The binder covers a patch of helices and loops on a Streptomyces peptidoglycan-binding domain-containing protein. The surface combines exposed leucines and aromatic rings with polar and charged side chains.

Target sequence: MRATASAAPAPVLRIGDQGPEVKELQLRLGQLLLYTGDADGVYGKQVEDAVRNYQWSRGITADEPGVYGEATRAHLEAETSQP

The starting design, a 94-residue minibinder: SAKEIIKEVLKKLAKKFGKEEFAEEVEEILNGGGTLNDLAKAIVERLSDEEVEQVIEELAKEAEKHKEEAGPLGFSPTYSALKIFIKLIEFKKQ

Structure prediction before any mutation:
Amino acid sequence: MRATASAAPAPVLRIGDQGPEVKELQLRLGQLLLYTGDADGVYGKQVEDAVRNYQWSRGITADEPGVYGEATRAHLEAETSQP
Amino acid sequence: SAKEIIKEVLKKLAKKFGKEEFAEEVEEILNGGGTLNDLAKAIVERLSDEEVEQVIEELAKEAEKHKEEAGPLGFSPTYSALKIFIKLIEFKKQ
């Protein structure tokens, strides 16, 4: 795992990841009633399922199902308020 | 909020359909931390195809009321949640 702010605008998040970016994702998914667990910053199965449901409902195919990548982030950030 | 709108639409339609047990299930899911995916599953499992179509139609009408909350072409979480919910129901209905 290597984090570099200069190489990518934002990290791709997936099951097993943790941190403030995951907490933001959880809160945004909560605004859409797709995630109702704790916003604890842990990308678990519930978060993965919520991301998959979001991708499916929006027809997002550019990112791996259940993985919060560039396309999924762009869509979600455009229709939710920054928490 | 989208949660309140969804609750009111589904409870109204459950009463119209004579399905008070479904109305109770909706309340339990939403108060118990259920997601839109959980609710969509309950809808397609409990309601007839014709009733599901009425749910979709009413949710679409409610979504249109909120389309312009952020501007003529903007989005809001309420509008987005309602549109997502419709899509989840449509996929499970097939």

All structures and binding outcomes here are computed predictions, and none has been measured. Each mutant is made from and compared with the reference, the best design so far.

Q: The binder's loop residue Thr35 rests on the target's Leu34, and its helical Ile84 on the target's Leu32, Leu34, Tyr54 and Ser57. Is T35S with I84L worth making?

A: Probably not; binding is predicted to fall sharply. Ser35 only grazes the target, and Leu84 trades Leu34 for Arg58. Both mutations loosen contact with Leu34, a plausible cost, though their effects cannot be separated.

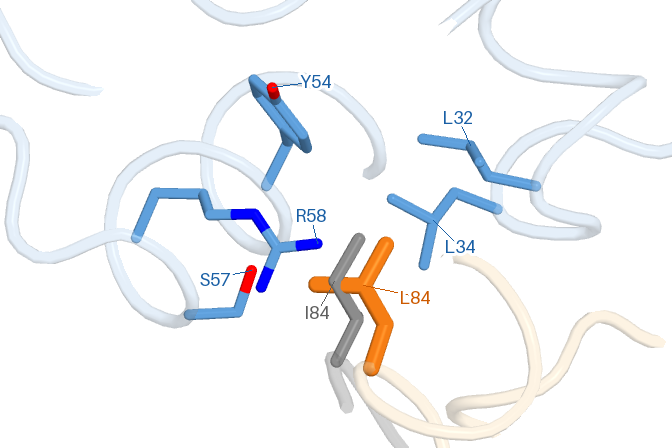
I84L beside target Leu32, Leu34, Tyr54, Ser57 and Arg58, with the old side chain gray, the new one orange and the target's residues blue. Each close-up shows one of several predicted models, with close polar atoms joined by dashes; the text counts only contacts that most of the models share.

Q: The binder's Phe91 lies against the target's Trp56. Does F91R make a weaker binder?

A: Not weaker; stronger, in fact, by prediction. Arg91 still lies against Trp56, so the contacts alone do not explain the gain, though a positive charge beside an aromatic ring can be favorable. This mutant becomes the reference.

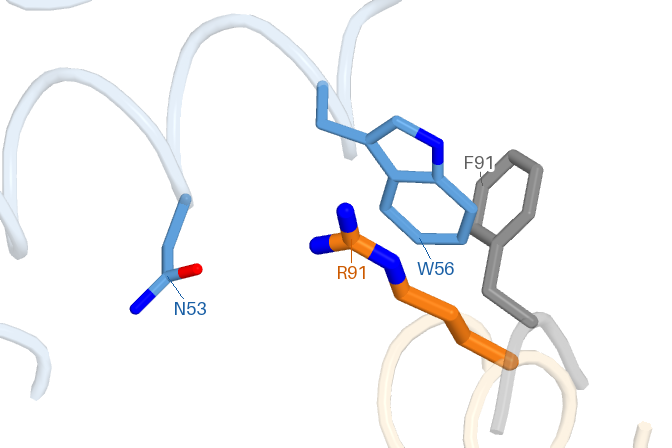
F91R with target Asn53 and Trp56.

Q: Leu88 of the binder also meets the target's Trp56. How does L88A affect affinity?

A: Predicted affinity decreases greatly. Ala88 has no lasting contact with the target, probably because a methyl group cannot reach the ring that leucine covers.

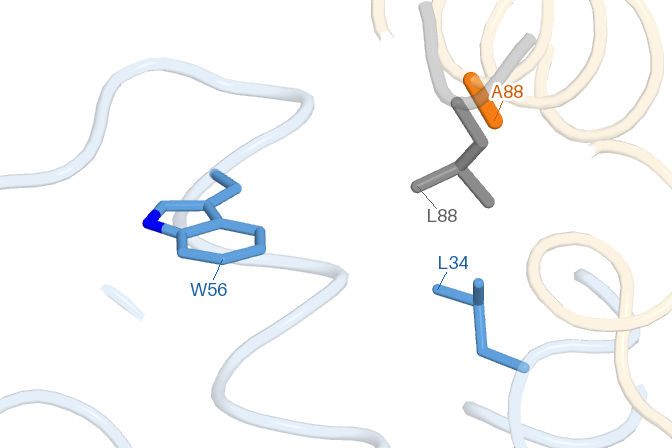
L88A with target Leu34 and Trp56.

Q: The binder's loop residue Gly33 hydrogen-bonds through its backbone to the target's Thr36. True or false: G33L would favor binding.

A: False; predicted binding is essentially unaffected. Leu33 keeps the backbone bond and leans on Thr36. There seems to be room for a side chain but little reward for one, and Gly33 stays.

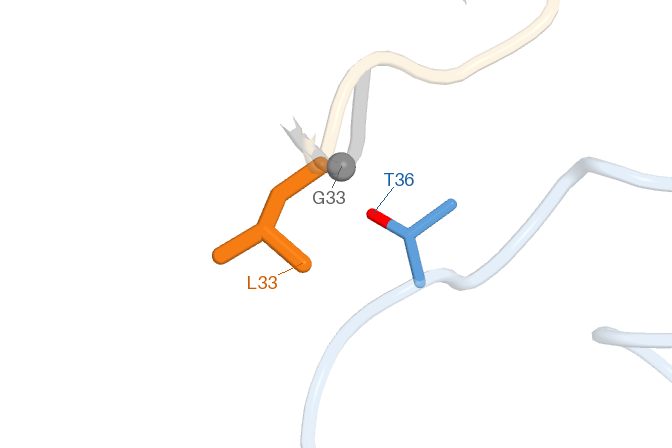
G33L with target Thr36.

Q: The binder's Arg91 sits against the target's Trp56. Does R91V gain or lose affinity?

A: It is predicted to lose affinity. Val91 still touches Trp56, suggesting that arginine's length or charge offers something beyond simple hydrophobic contact.

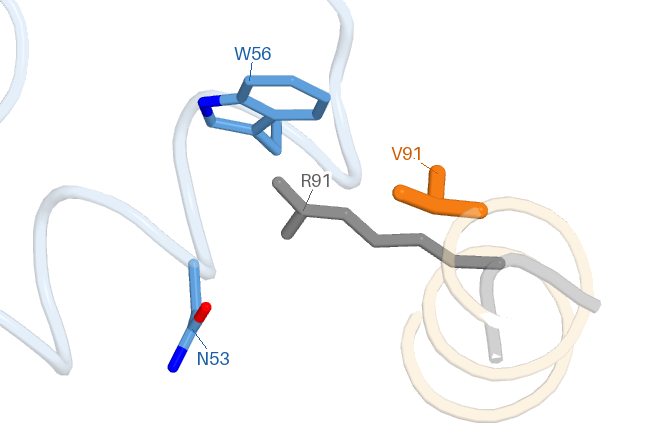
R91V with target Asn53 and Trp56.

Q: The binder's Asn37, in a helix, brushes the target's Asn53, while Arg91 rests on Trp56. Is N37T with R91F worthwhile?

A: Probably not; a large drop in binding is predicted. Thr37 hydrogen-bonds to Asn53 and Phe91 keeps contact with Trp56. Undoing the earlier gain at position 91 likely accounts for part of the loss, and the new bond does not make up for it.

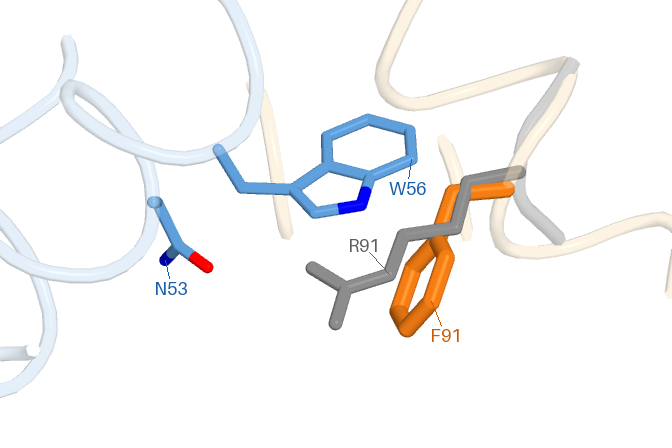
R91F with target Asn53 and Trp56.

Q: The binder's Ser80 hydrogen-bonds to the target's Arg58 and Glu79, and Asn37 lightly touches Asn53. Would N37F with S80D weaken binding?

A: Yes, much weaker binding is predicted, and the mutant cannot be placed reliably on the target. Asp80 might be repelled by Glu79 despite the nearby Arg58, or Phe37 might be too bulky for its polar surroundings.

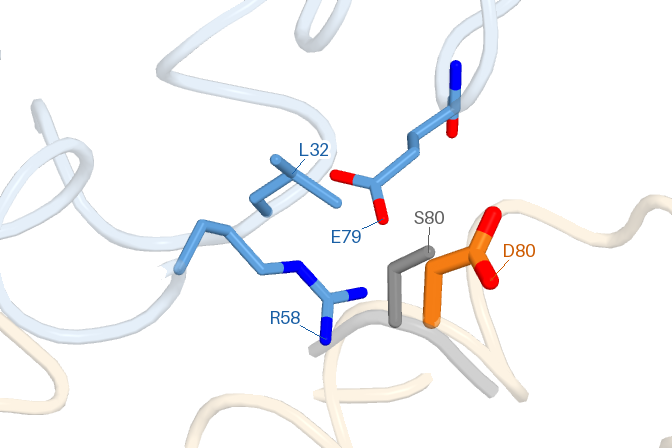
S80D with target Leu32, Arg58 and Glu79.

Q: Ala2, in the binder's first helix, skims the target's Leu33, and Leu88 lies on Trp56. What do A2Y and L88E together do to affinity?

A: Computed affinity decreases steeply, and no convincing bound arrangement emerges. Given the L88A result, replacing a hydrophobic contact with a charge at position 88 is a likely cause, though Tyr2 is not tested alone.

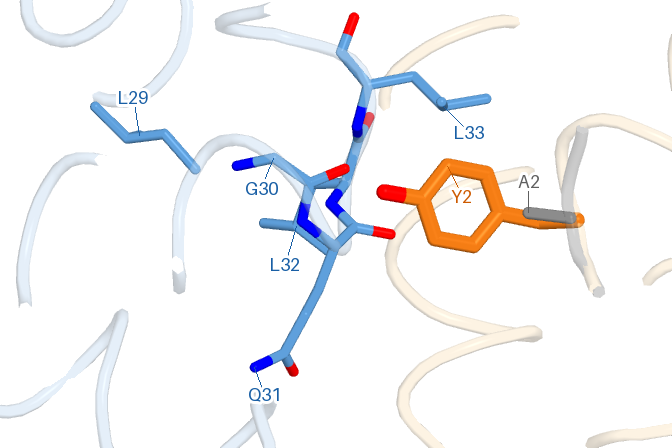
A2Y, laid onto the reference's pose, with target Leu29, Gly30, Gln31, Leu32 and Leu33.

Q: The binder's Lys87 grazes the target's Trp56 and Ser57, and Arg91 contacts Trp56. True or false: K87Y with R91V would favor binding.

A: False; the pair is predicted to disfavor it strongly. Tyr87 settles against Trp56 and Ser57 and hydrogen-bonds to the Trp56 backbone, but Val91 loses its hold on the target. R91V alone costs less, so tyrosine may add to the harm despite its new contacts.

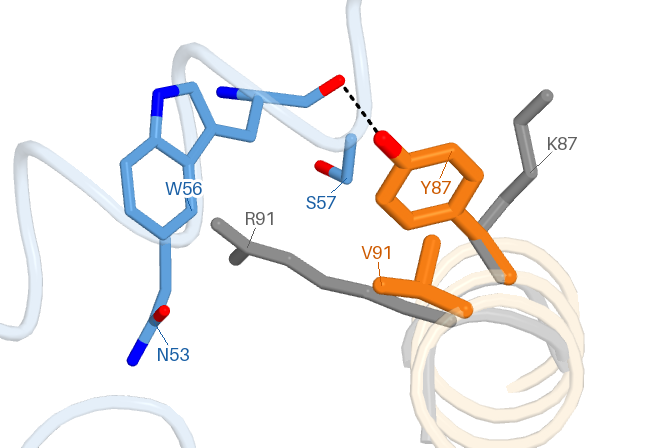
K87Y and R91V with target Asn53, Trp56 and Ser57.

Q: The binder's Ile84 nestles among the target's Leu34, Tyr54 and Ser57, while Lys87 just reaches Trp56 and Ser57. Does I84L with K87Q gain or lose affinity?

A: It loses a great deal of predicted affinity. Leu84 keeps those neighbors and adds Arg58, to which Gln87 now hydrogen-bonds. The contacts do not explain the loss. Both mutants carrying I84L fare badly, hinting that isoleucine's shape fits better, but each has another mutation too.

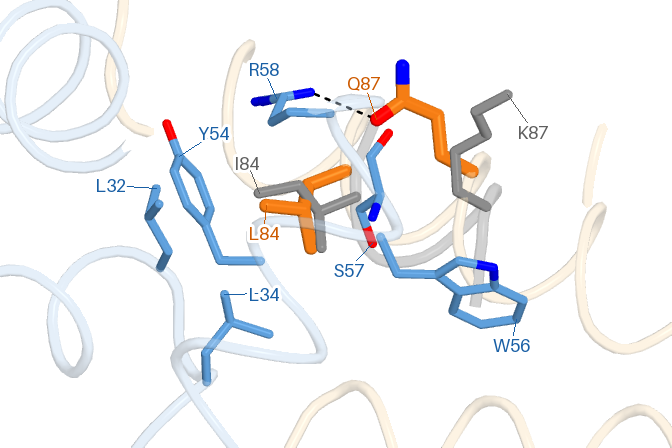
I84L and K87Q with target Leu32, Leu34, Tyr54, Trp56, Ser57 and Arg58.

Q: Phe75, in a binder loop, lies against the target's Glu79. Is F75Y worth it?

A: Not for binding; no real change is expected. Tyr75 makes only glancing contact with Ala78 and Glu79, and its hydroxyl appears to find no partner. The reference keeps Phe75.

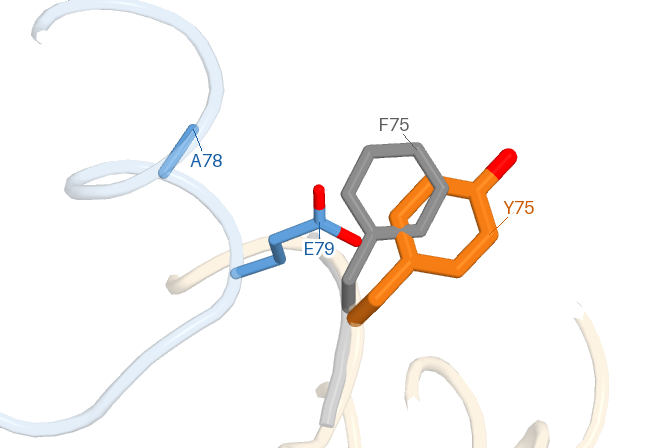
F75Y with target Ala78 and Glu79.

Q: The binder's Thr35 rests on the target's Leu34, and Asn37 is in faint contact with Asn53. Does T35N with N37E make a weaker binder?

A: No, a stronger one is predicted. Asn35 stays on Leu34, and Glu37 hydrogen-bonds to Asn53. Elsewhere in the binder, Leu36 gains contact with Leu34, Lys87 bonds to the Ser57 backbone, and Arg91 bonds to Asn53. Thr37 also bonds to Asn53 in a losing mutant, so the benefit may lie in this wider tightening. Neither mutation can be credited alone, and both join F91R in the new reference.

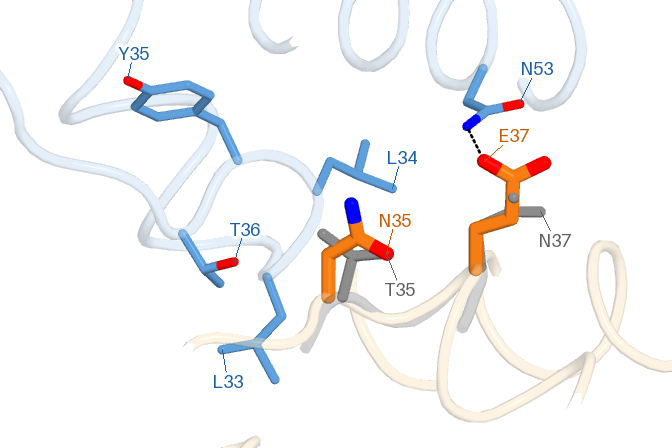
T35N and N37E with target Leu33, Leu34, Tyr35, Thr36 and Asn53.

Q: The binder's Gly34 hydrogen-bonds through its backbone to the target's Thr36. Its Leu36 makes a backbone-to-backbone bond with the target's Leu33 and lies against Leu33 and Leu34. How does G34H with L36Y affect affinity?

A: Predicted affinity decreases drastically, leaving no trustworthy model of the complex. Either larger side chain could crowd a stretch where the backbones need to approach closely.

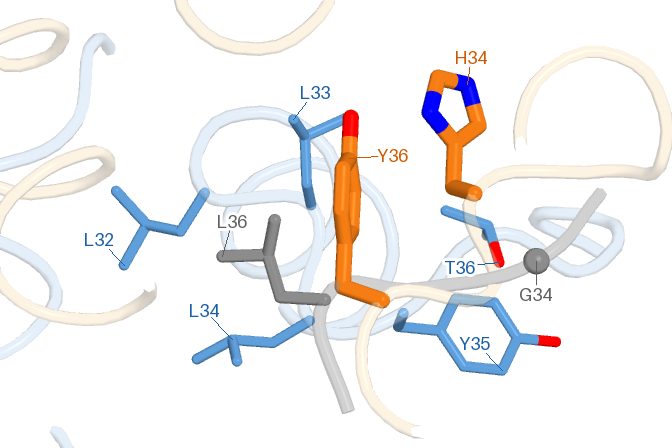
L36Y and G34H, laid onto the reference's pose, with target Leu32, Leu33, Leu34, Tyr35 and Thr36.

Q: The binder's Gly34 has that backbone bond to the target's Thr36. True or false: G34S alone would favor binding.

A: False; it is predicted to disfavor binding. Ser34 loses the bond and scarcely meets Thr36. Glycine may allow a loop shape that other residues adopt poorly, which would also fit the mutant carrying His34.

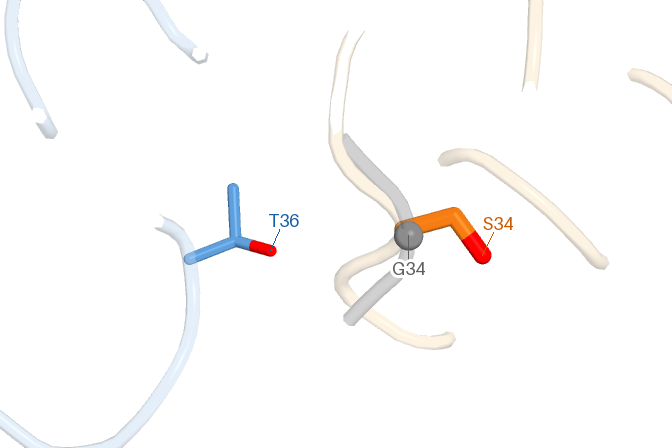
G34S with target Thr36.

Q: The binder's Lys3 lies on the target's Leu33, and its helical Pro77 skims Gln31, Leu32, Glu79, Thr80 and Ser81. Does K3F with P77D gain or lose affinity?

A: It is predicted to lose heavily, and where it would sit becomes uncertain. Asp77 would put a negative charge near Glu79 and remove proline's rigidity, but Phe3 could equally be responsible.

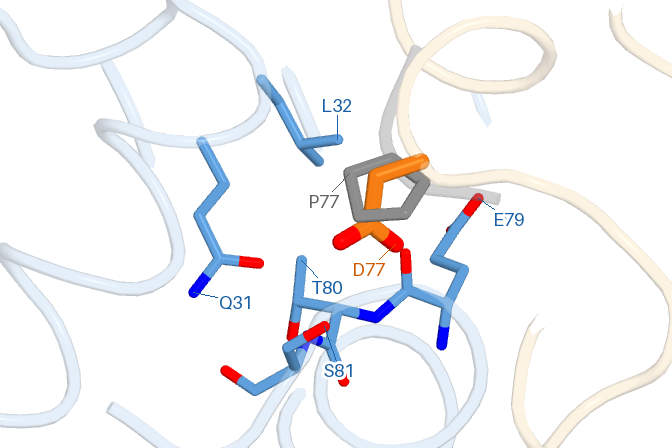
P77D, laid onto the reference's pose, with target Gln31, Leu32, Glu79, Thr80 and Ser81.

Q: The binder's Leu88 remains against the target's Trp56. Is L88S worth a try?

A: Probably not; binding is expected to fall a long way, with no dependable placement on the target. The results with serine, alanine and, less directly, glutamate all suggest that Trp56 needs a sizable hydrophobic partner here.

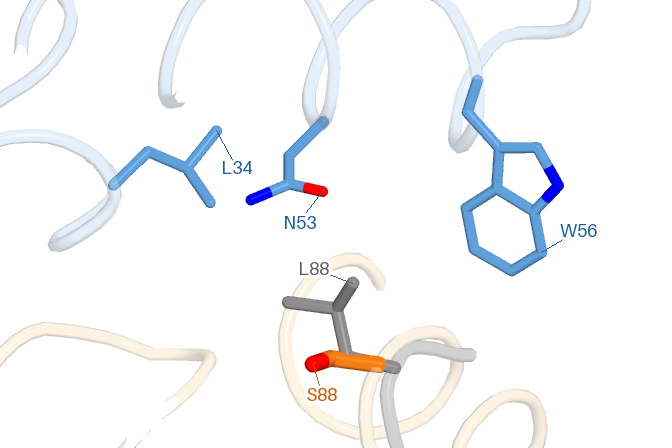
L88S, laid onto the reference's pose, with target Leu34, Asn53 and Trp56.

Q: The binder's Arg91 now hydrogen-bonds to the target's Asn53 as well as lying on Trp56. Would R91G weaken binding?

A: Yes, a weaker binder is predicted. Gly91 hardly touches Trp56, the bond to Asn53 is gone, and Lys87 loses its bond to the Ser57 backbone. Arginine's long, charged side chain seems to support this end of the interface better than phenylalanine, valine or glycine.

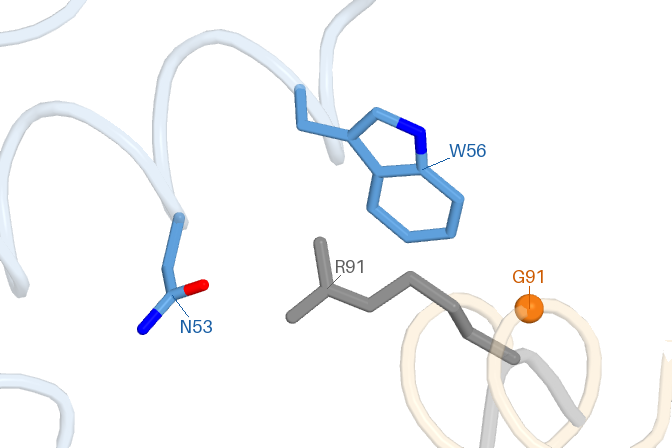
R91G with target Asn53 and Trp56.

The best design overall carries T35N, N37E and F91R. It is predicted to bind far better than the starting design, and its interface is modelled with confidence.

Final sequence: SAKEIIKEVLKKLAKKFGKEEFAEEVEEILNGGGNLEDLAKAIVERLSDEEVEQVIEELAKEAEKHKEEAGPLGFSPTYSALKIFIKLIERKKQ

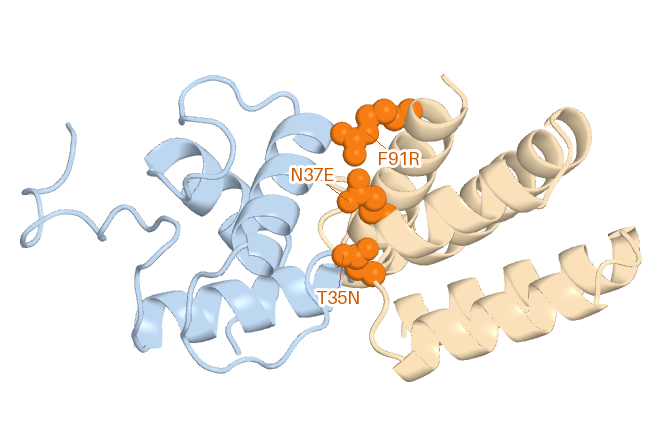
The whole final complex, with the target pale blue, the binder pale orange and the side chains that differ from the start as orange spheres.

The predictions favor a binder that covers the target's Trp56 with a substantial hydrophobic side chain, Leu88, and a long cationic one, Arg91, which also reaches Asn53. Along the same binder helix, they support keeping Ile84 among the target's Leu34, Tyr54, Ser57 and Arg58, Lys87 by Ser57, and small, neutral Ser80 between Arg58 and Glu79, though these positions are only tested in double mutants.

At the target's Leu33, Leu34 and Thr36, the predictions favor a close backbone fit, with glycine at binder position 34 and leucine at 36. Asn35 and Glu37 are favored as a pair, the glutamate bonding to Asn53. Binder positions 33 and 75 tolerate the substitutions tried without gaining from them.

The predictions argue against small or polar residues at binder position 88, replacing Arg91 and adding a side chain at 34. More tentatively, they discourage acidic residues near the target's Glu79 and extra bulk at binder positions 36 and 37.